Q: What is the target, and how does the starting design sit on it?

A: The target is a DUF1844 domain-containing protein from Actinomycetota, possibly just one domain of it: MSDPDPMTDGPTEEEMRAYLESLRSAQPVEIIVQSFGILATASEVKLGREDARVLIDGMAALLDATEDRMPSEITERMRQTVSQLQLAQVQAERDEAAAGADTDTMREQPPPSQPQQQEQQSDAASRLWIPGRD

The starting design is an 86-residue minibinder: SRLERKLARLKAKRKALKKRKKELEKQIAAAEKEMAENPDSPNYEKMYTELLQLLLDYYLAHYGIPALKYLEDETEEKIAAEKAAQ

A model of the two together, with the target as the first chain:
Amino acid sequence: MSDPDPMTDGPTEEEMRAYLESLRSAQPVEIIVQSFGILATASEVKLGREDARVLIDGMAALLDATEDRMPSEITERMRQTVSQLQLAQVQAERDEAAAGADTDTMREQPPPSQPQQQEQQSDAASRLWIPGRD
Amino acid sequence: SRLERKLARLKAKRKALKKRKKELEKQIAAAEKEMAENPDSPNYEKMYTELLQLLLDYYLAHYGIPALKYLEDETEEKIAAEKAAQ
Repeated sequence: MSDPDPMTDGPTEEEMRAYLESLRSAQPVEIIVQSFGILATASEVKLGREDARVLIDGMAALLDATEDRMPSEITERMRQTVSQLQLAQVQAERDEAAAGADTDTMREQPPPSQPQQQEQQSDAASRLWIPGRD
Repeated sequence: SRLERKLARLKAKRKALKKRKKELEKQIAAAEKEMAENPDSPNYEKMYTELLQLLLDYYLAHYGIPALKYLEDETEEKIAAEKAAQ
């Protein structure tokens, strides 16, 4: 009703204002955790590319700058996520180098997953711990 | 083929994250309600720390689901290109 032509649109002015109010009222740690998830997502879709390293390094720097303002339980998990992305990046770079050198079918089995933990969930998510929407 | 195995793994990961996200939504709602009802609890800081851990997992799943879909679509395009080149 309010928009007779809904083909395009970013958020309405009201939606943007509500969003900004929510940012104003949110605790900084909540925004940091959300931002970390976005960066992890961007890193995951960029794995193997040189610019993924920029994002992963940025995540580490963000954590370094903020970790004394957050409970250690959360920072330990965030640090683990950074480490897993660093390892995934190295693996992706090695896979890209092998593929570029030759389409060799001697493809070695990828290493088993990390301590992500339980069965399927740990391995299914190990290359990807990045949020996004459906 | 190698790409088809990759696609299957990506789909399995996304399905698992969708299930996990639904579980996390319930847990987050319950944690938020408990904190709202007990603002003076001597355990409030511990409750908040637990909520933050749930939020981390939530955002990883929330953003990870569409990221996996993107990777699945990319992989499907590569598979189609391989079949067209046969």

Its second helix lies along the target. Binder Y48, L52, L56, Y59 and Y63 follow a target helix from V29 to T41, and binder Y70 reaches target V45. Binder T49, L52 and L56 also meet the target stretch from P71 to M78, where binder D57 forms a salt bridge with R77. All structures and outcomes here are computed, with nothing measured in an assay.

Q: What does Q53R/H62R do to the binder?

A: The mutant is predicted to bind more weakly. Both changes are in the second helix. Q53 only grazes target E73, I74 and R77, and arginine here puts a positive charge near R77. Repulsion is a plausible cause, since position 62 has no lasting contact either way, but the changes are not separated.

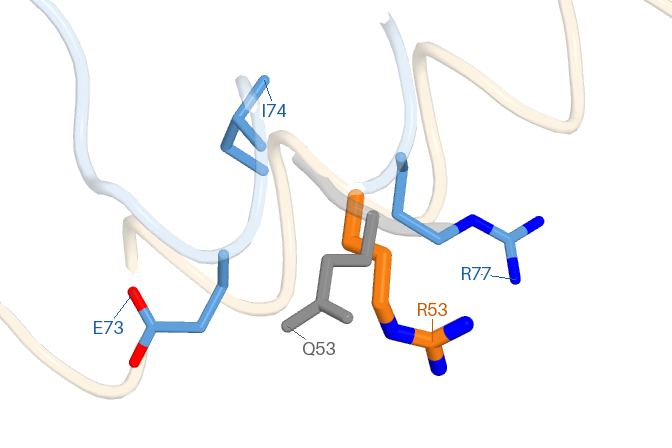
Q53R beside target E73, I74 and R77, with the old side chain gray, the new one orange and target residues blue. The close-ups each come from a single predicted structure, whose polar contacts are dashed; the text counts only contacts that most of the models share.

Q: And K13H/A61H?

A: That scores below the starting design. H13, in the first helix, rests against target S126, which lysine only brushed, and H61, in the second, adds contact with target I130 and P131. The binder also moves. These closer contacts with the target's far end do not explain the loss.

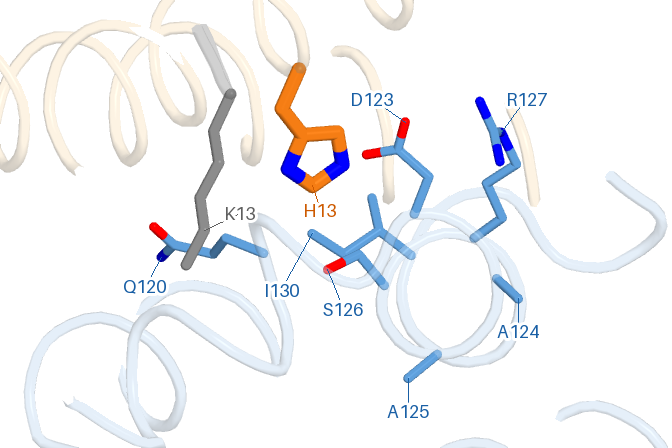
K13H near target S126, R127 and I130.

Q: What about K13R/E32K?

A: This is a predicted gain, and the mutant becomes the working design. R13 forms a salt bridge with target E44 and leans on target L128. Arginine's long reach and broad charged tip suit a carboxylate partner, making it the likelier contributor. K32, also in the first helix, stays clear of the target, though its share is unknown.

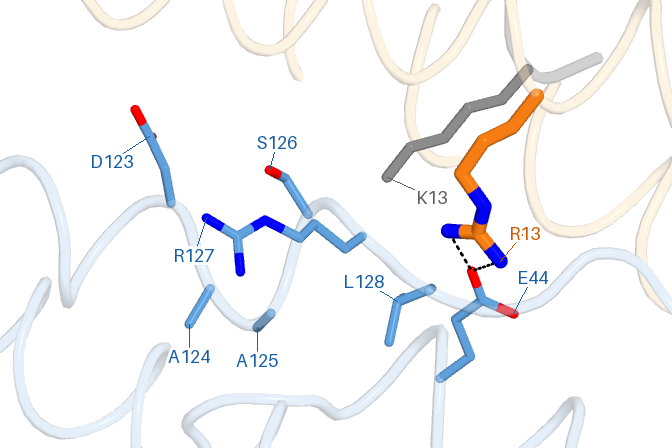
K13R with target E44, S126 and L128.

Q: How does L52N/L71R compare with that?

A: It is inferior by the score. In the second helix, L52 lies against target V29 and P71, whereas asparagine keeps only V29. A polar amide probably suits this greasy patch poorly. Binder R71 gains a salt bridge to target E44, but the mutant still loses overall, and binder R13 slips off target L128.

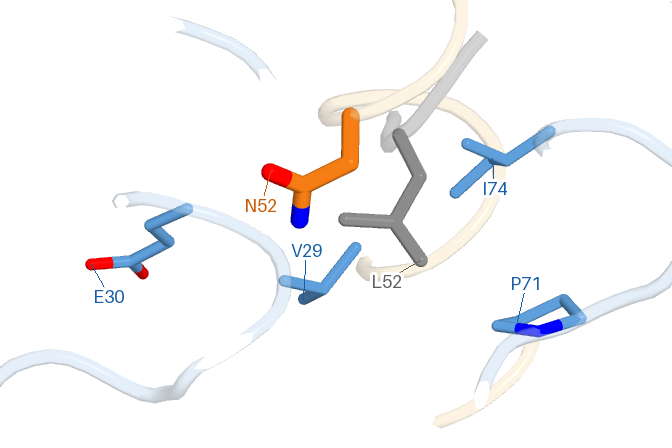
L52N among target V29, E30, P71 and I74.

Q: What happens with A31K?

A: The score is essentially unchanged, so the working design keeps alanine. Position 31, in the first helix, has no stable contact with the target as either residue.

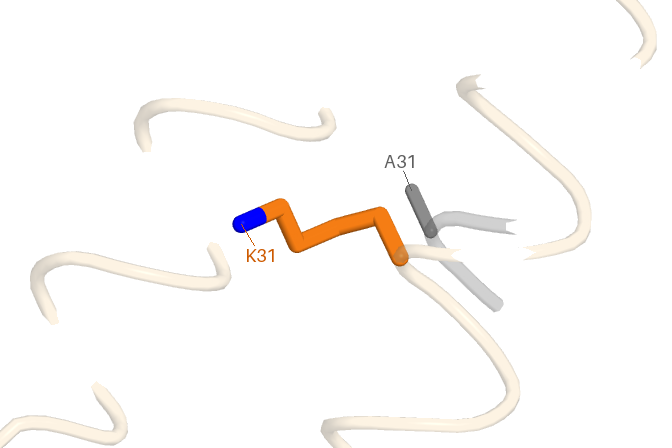
A31K, with no target residue close enough to draw.

Q: And T49Y, in the second helix?

A: The predicted effect is negative. Tyrosine touches target P71 and E73, as threonine does, but the binder is repositioned: its R13 loses target L128, its L17 loses P131, and its L56 loses F36. The bulky ring may be accommodated only by disturbing the fit elsewhere.

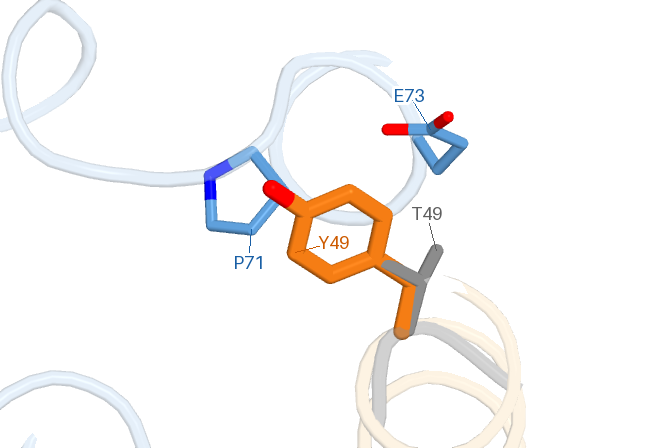
T49Y by target P71 and E73, with the old binder overlaid on the new pose.

Q: What comes of L17A/E72I?

A: It scores above the working design and replaces it. Shortening L17 in the first helix removes its contact with target P131, while position 72 in the second helix stays away from the target. Binder R13 also leaves target L128. The contacts do not explain the gain, and neither change can be credited alone.

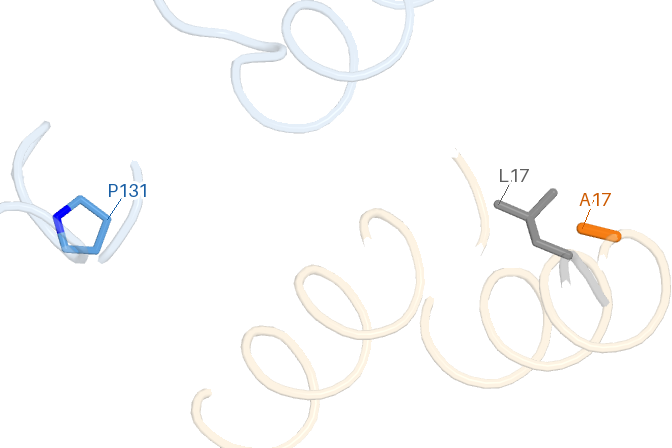
L17A near target P131.

Q: How does R13N/Y59M fare?

A: It is predicted to bind much more weakly. The short, neutral N13 loses the salt bridge to target E44. In the second helix, Y59 covers target V33 and Q34, but methionine keeps only Q34. Binder L56 also loses target F36 and M78, and binder Y63 its hydrogen bond to Q34. Either the missing charge or the missing ring could be responsible.

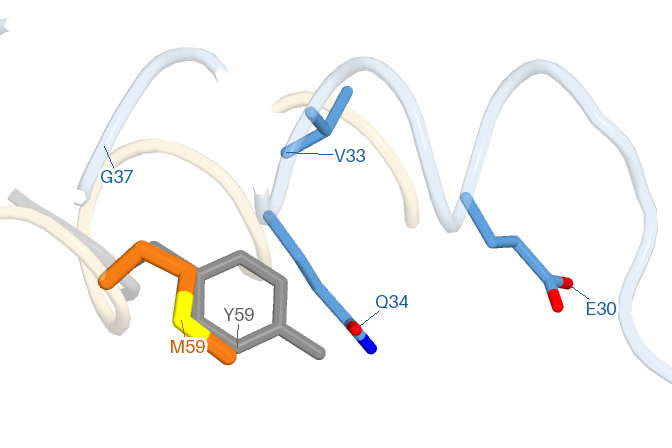
Y59M with target E30, V33, Q34 and G37.

Q: What about the neighbouring pair L56I/D57L?

A: That brings a large predicted loss. L56, midway along the second helix, nestles among target V33, F36, I74, R77 and M78. Isoleucine, which branches closer to the backbone, misses F36. L57 touches target W129 but gives up the salt bridge to R77. Both shape and charge pairing may suffer.

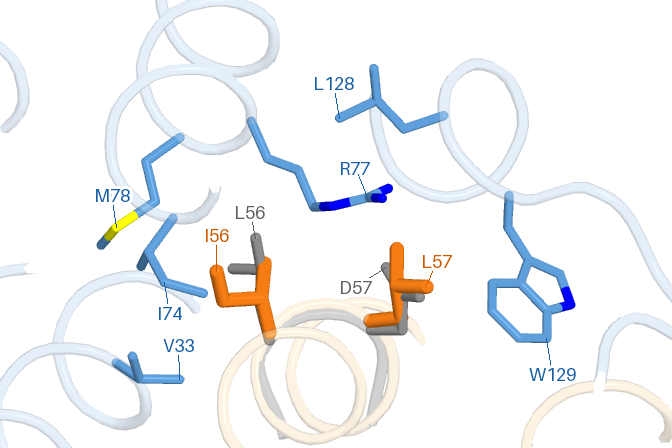
L56I/D57L with target V33, I74, R77, M78 and W129, the old binder overlaid on the new pose.

Q: And R13Q on its own?

A: It scores below the working design. Glutamine loses the salt bridge to target E44 and merely skims G132. This single change shows that arginine helps the prediction here, probably through that charge pair, which the histidine and asparagine variants also lack.

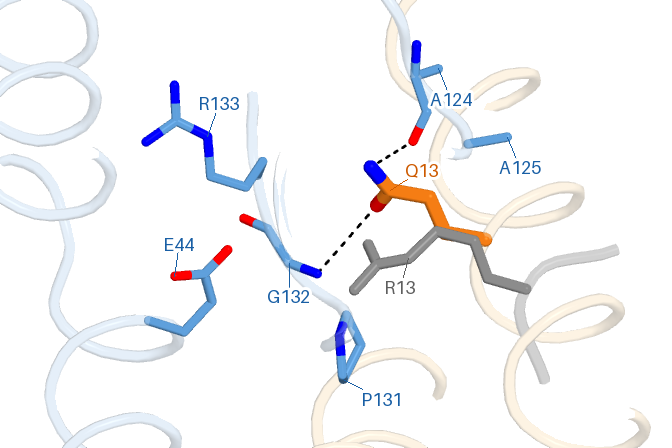
R13Q with target E44, P131 and G132.

Q: What does I65V/Y70F do?

A: The predicted effect is about neutral, and neither change is kept. Both lie in the second helix. Position 65 stays out of contact, and F70 meets target V45 as tyrosine does, although binder Y63 lies less closely against target Q34.

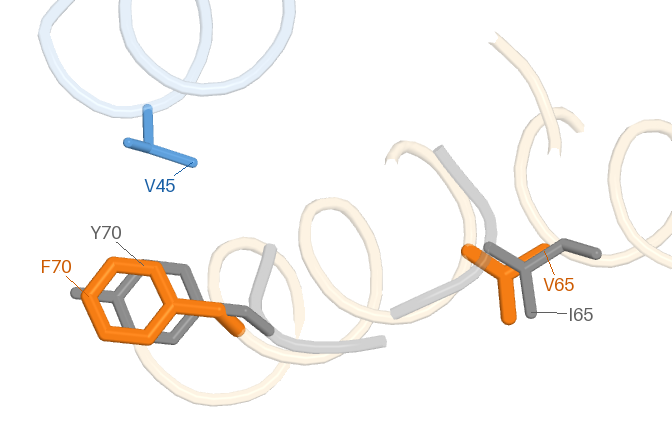
I65V/Y70F with target V45.

Q: How about L55I/E74L?

A: The mutant is far inferior by the score. In the second helix, L55 lightly touches target E30 and V33, and isoleucine presses against E30. Binder position 74 remains off the interface, while binder L56 loses target F36. Branching near the backbone and a lost surface charge might both hurt, but the contacts leave the size of the drop unexplained.

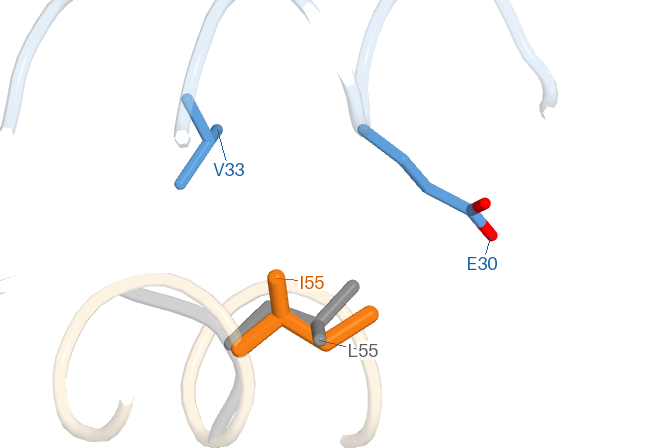
L55I by target E30 and V33, with the old binder overlaid on the new pose.

Q: What happens with L52F/Y63R?

A: It scores far below the working design, and no reliable bound arrangement emerges, so the new contacts are unknown. L52 normally fits against target V29 and P71. Y63, further along the same helix, covers target G37 and I38 and hydrogen-bonds to Q34. Phenylalanine may crowd the first site, and arginine may be a poor substitute for a flat ring at the second.

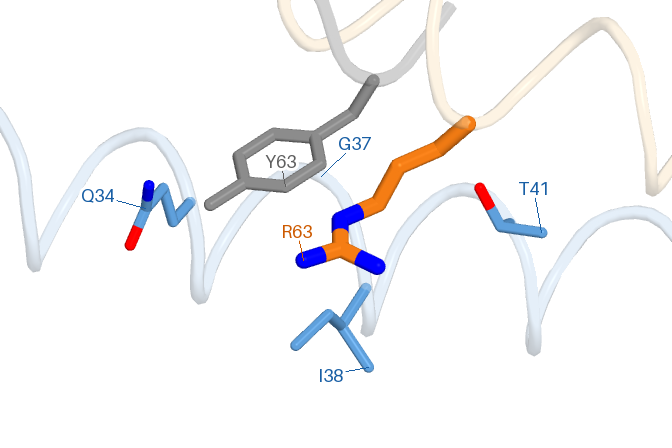
Y63R with target Q34, G37, I38 and T41.

Q: What does Y70F do alone?

A: The score stays about level, and tyrosine is retained. Either ring lies against target V45, which suggests that the hydroxyl adds little to this hydrophobic contact.

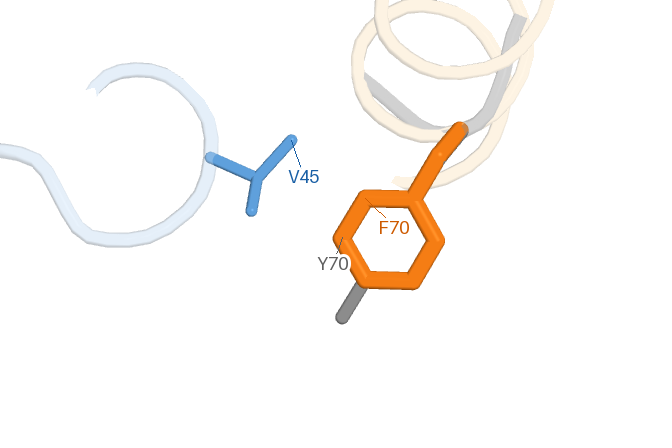
Y70F beside target V45, with the old binder overlaid on the new pose.

Q: And A31K on the present working design?

A: Again there is no appreciable predicted effect, and it is not kept. The binder moves, but this first-helix position still does not engage the target.

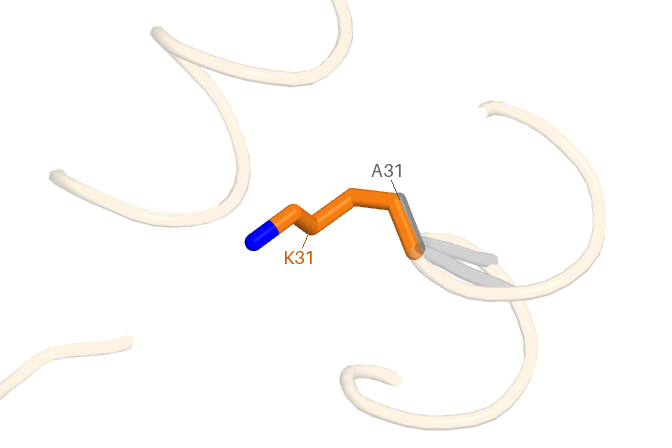
A31K, with the old binder overlaid on the new pose and no target residue near enough to draw.

Q: How does L56I/A67P turn out?

A: The predicted effect is strongly negative. I56 loses target F36 and M78. P67 touches target V45 and Q116, but proline lacks a backbone amide hydrogen and may kink the second helix. In keeping with that, binder Y70 and L71 leave V45, and binder R13 loses its salt bridge to E44. Both L56I mutants fare badly, though neither isolates that change.

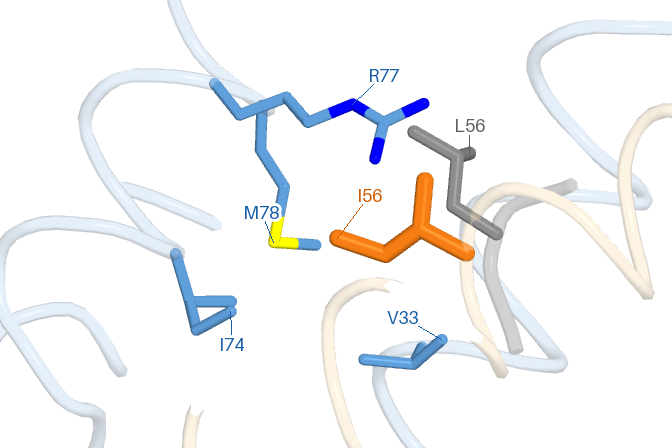
L56I among target V33, I74, R77 and M78, with the old binder overlaid on the new pose.

Q: What about A67G?

A: It is predicted to bind more tightly and becomes the working design. Glycine, like alanine, only grazes target T41 and V45. However, binder Y63 and G64 gain backbone hydrogen bonds to T41, while binder L56 loses contact with target R77. Removing the methyl group may let the helix settle closer, outweighing glycine's usual cost to helix stability.

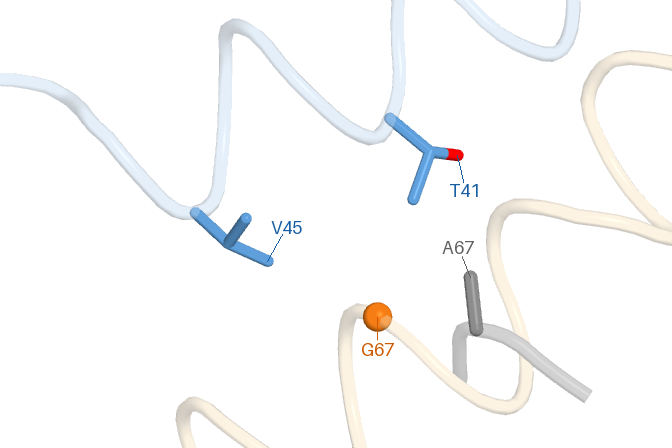
A67G next to target T41 and V45.

Q: And L60I/Y63M?

A: This is a large predicted loss. Position 60, in the second helix, makes only glancing contact near target G37 and T81 either way. M63 still covers target G37 and I38 and keeps the backbone bond to T41, but loses both the contact and the hydrogen bond with Q34. That points to the missing tyrosine, although L60I may contribute.

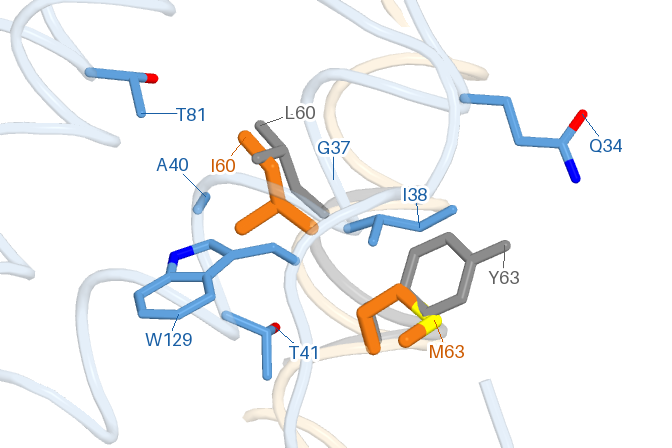
L60I/Y63M with target Q34, G37, I38, T41 and T81.

Q: Which design is best overall?

A: The one carrying K13R/L17A/E32K/A67G/E72I, which scores far above the start and has a confidently predicted interface: SRLERKLARLKARRKAAKKRKKELEKQIAAAKKEMAENPDSPNYEKMYTELLQLLLDYYLAHYGIPGLKYLIDETEEKIAAEKAAQ

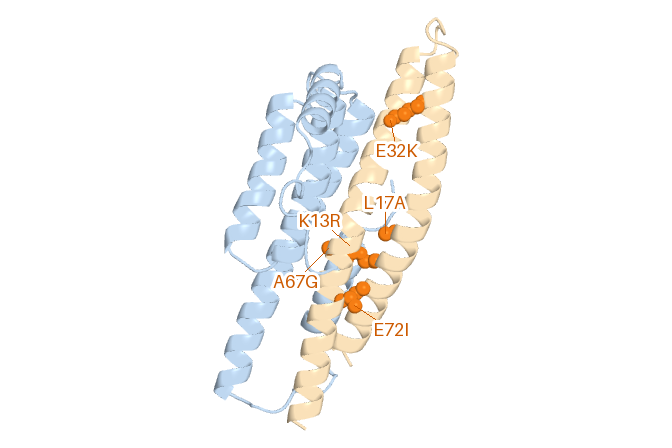
The final complex, with the target pale blue, the binder pale orange and side chains that differ from the start as orange spheres.

Q: What does this target want from a binder?

A: The predictions favor a helix with a well-fitted hydrophobic face. Binder L52 and L56 fill the surface formed by target V29, V33, P71, I74 and M78. Binder Y48, Y59 and Y63 follow the target helix, with hydrogen bonds from Y48 to E30 and from Y63 to Q34. Binder R13 pairs with target E44, and binder D57 with target R77. The preferences at binder positions 52, 56, 57, 59 and 63 rest on paired changes, and Y48 is never varied.

Single changes favor arginine over glutamine at binder position 13, threonine over tyrosine at 49, and glycine over alanine at 67, close to target T41. Either tyrosine or phenylalanine serves at 70. On the less certain evidence of pairs, the predictions argue against positive charge beside target R77, polar or bulky replacements for binder L52, isoleucine at 55 or 56, proline at 67, and removing the tyrosines at 59 and 63.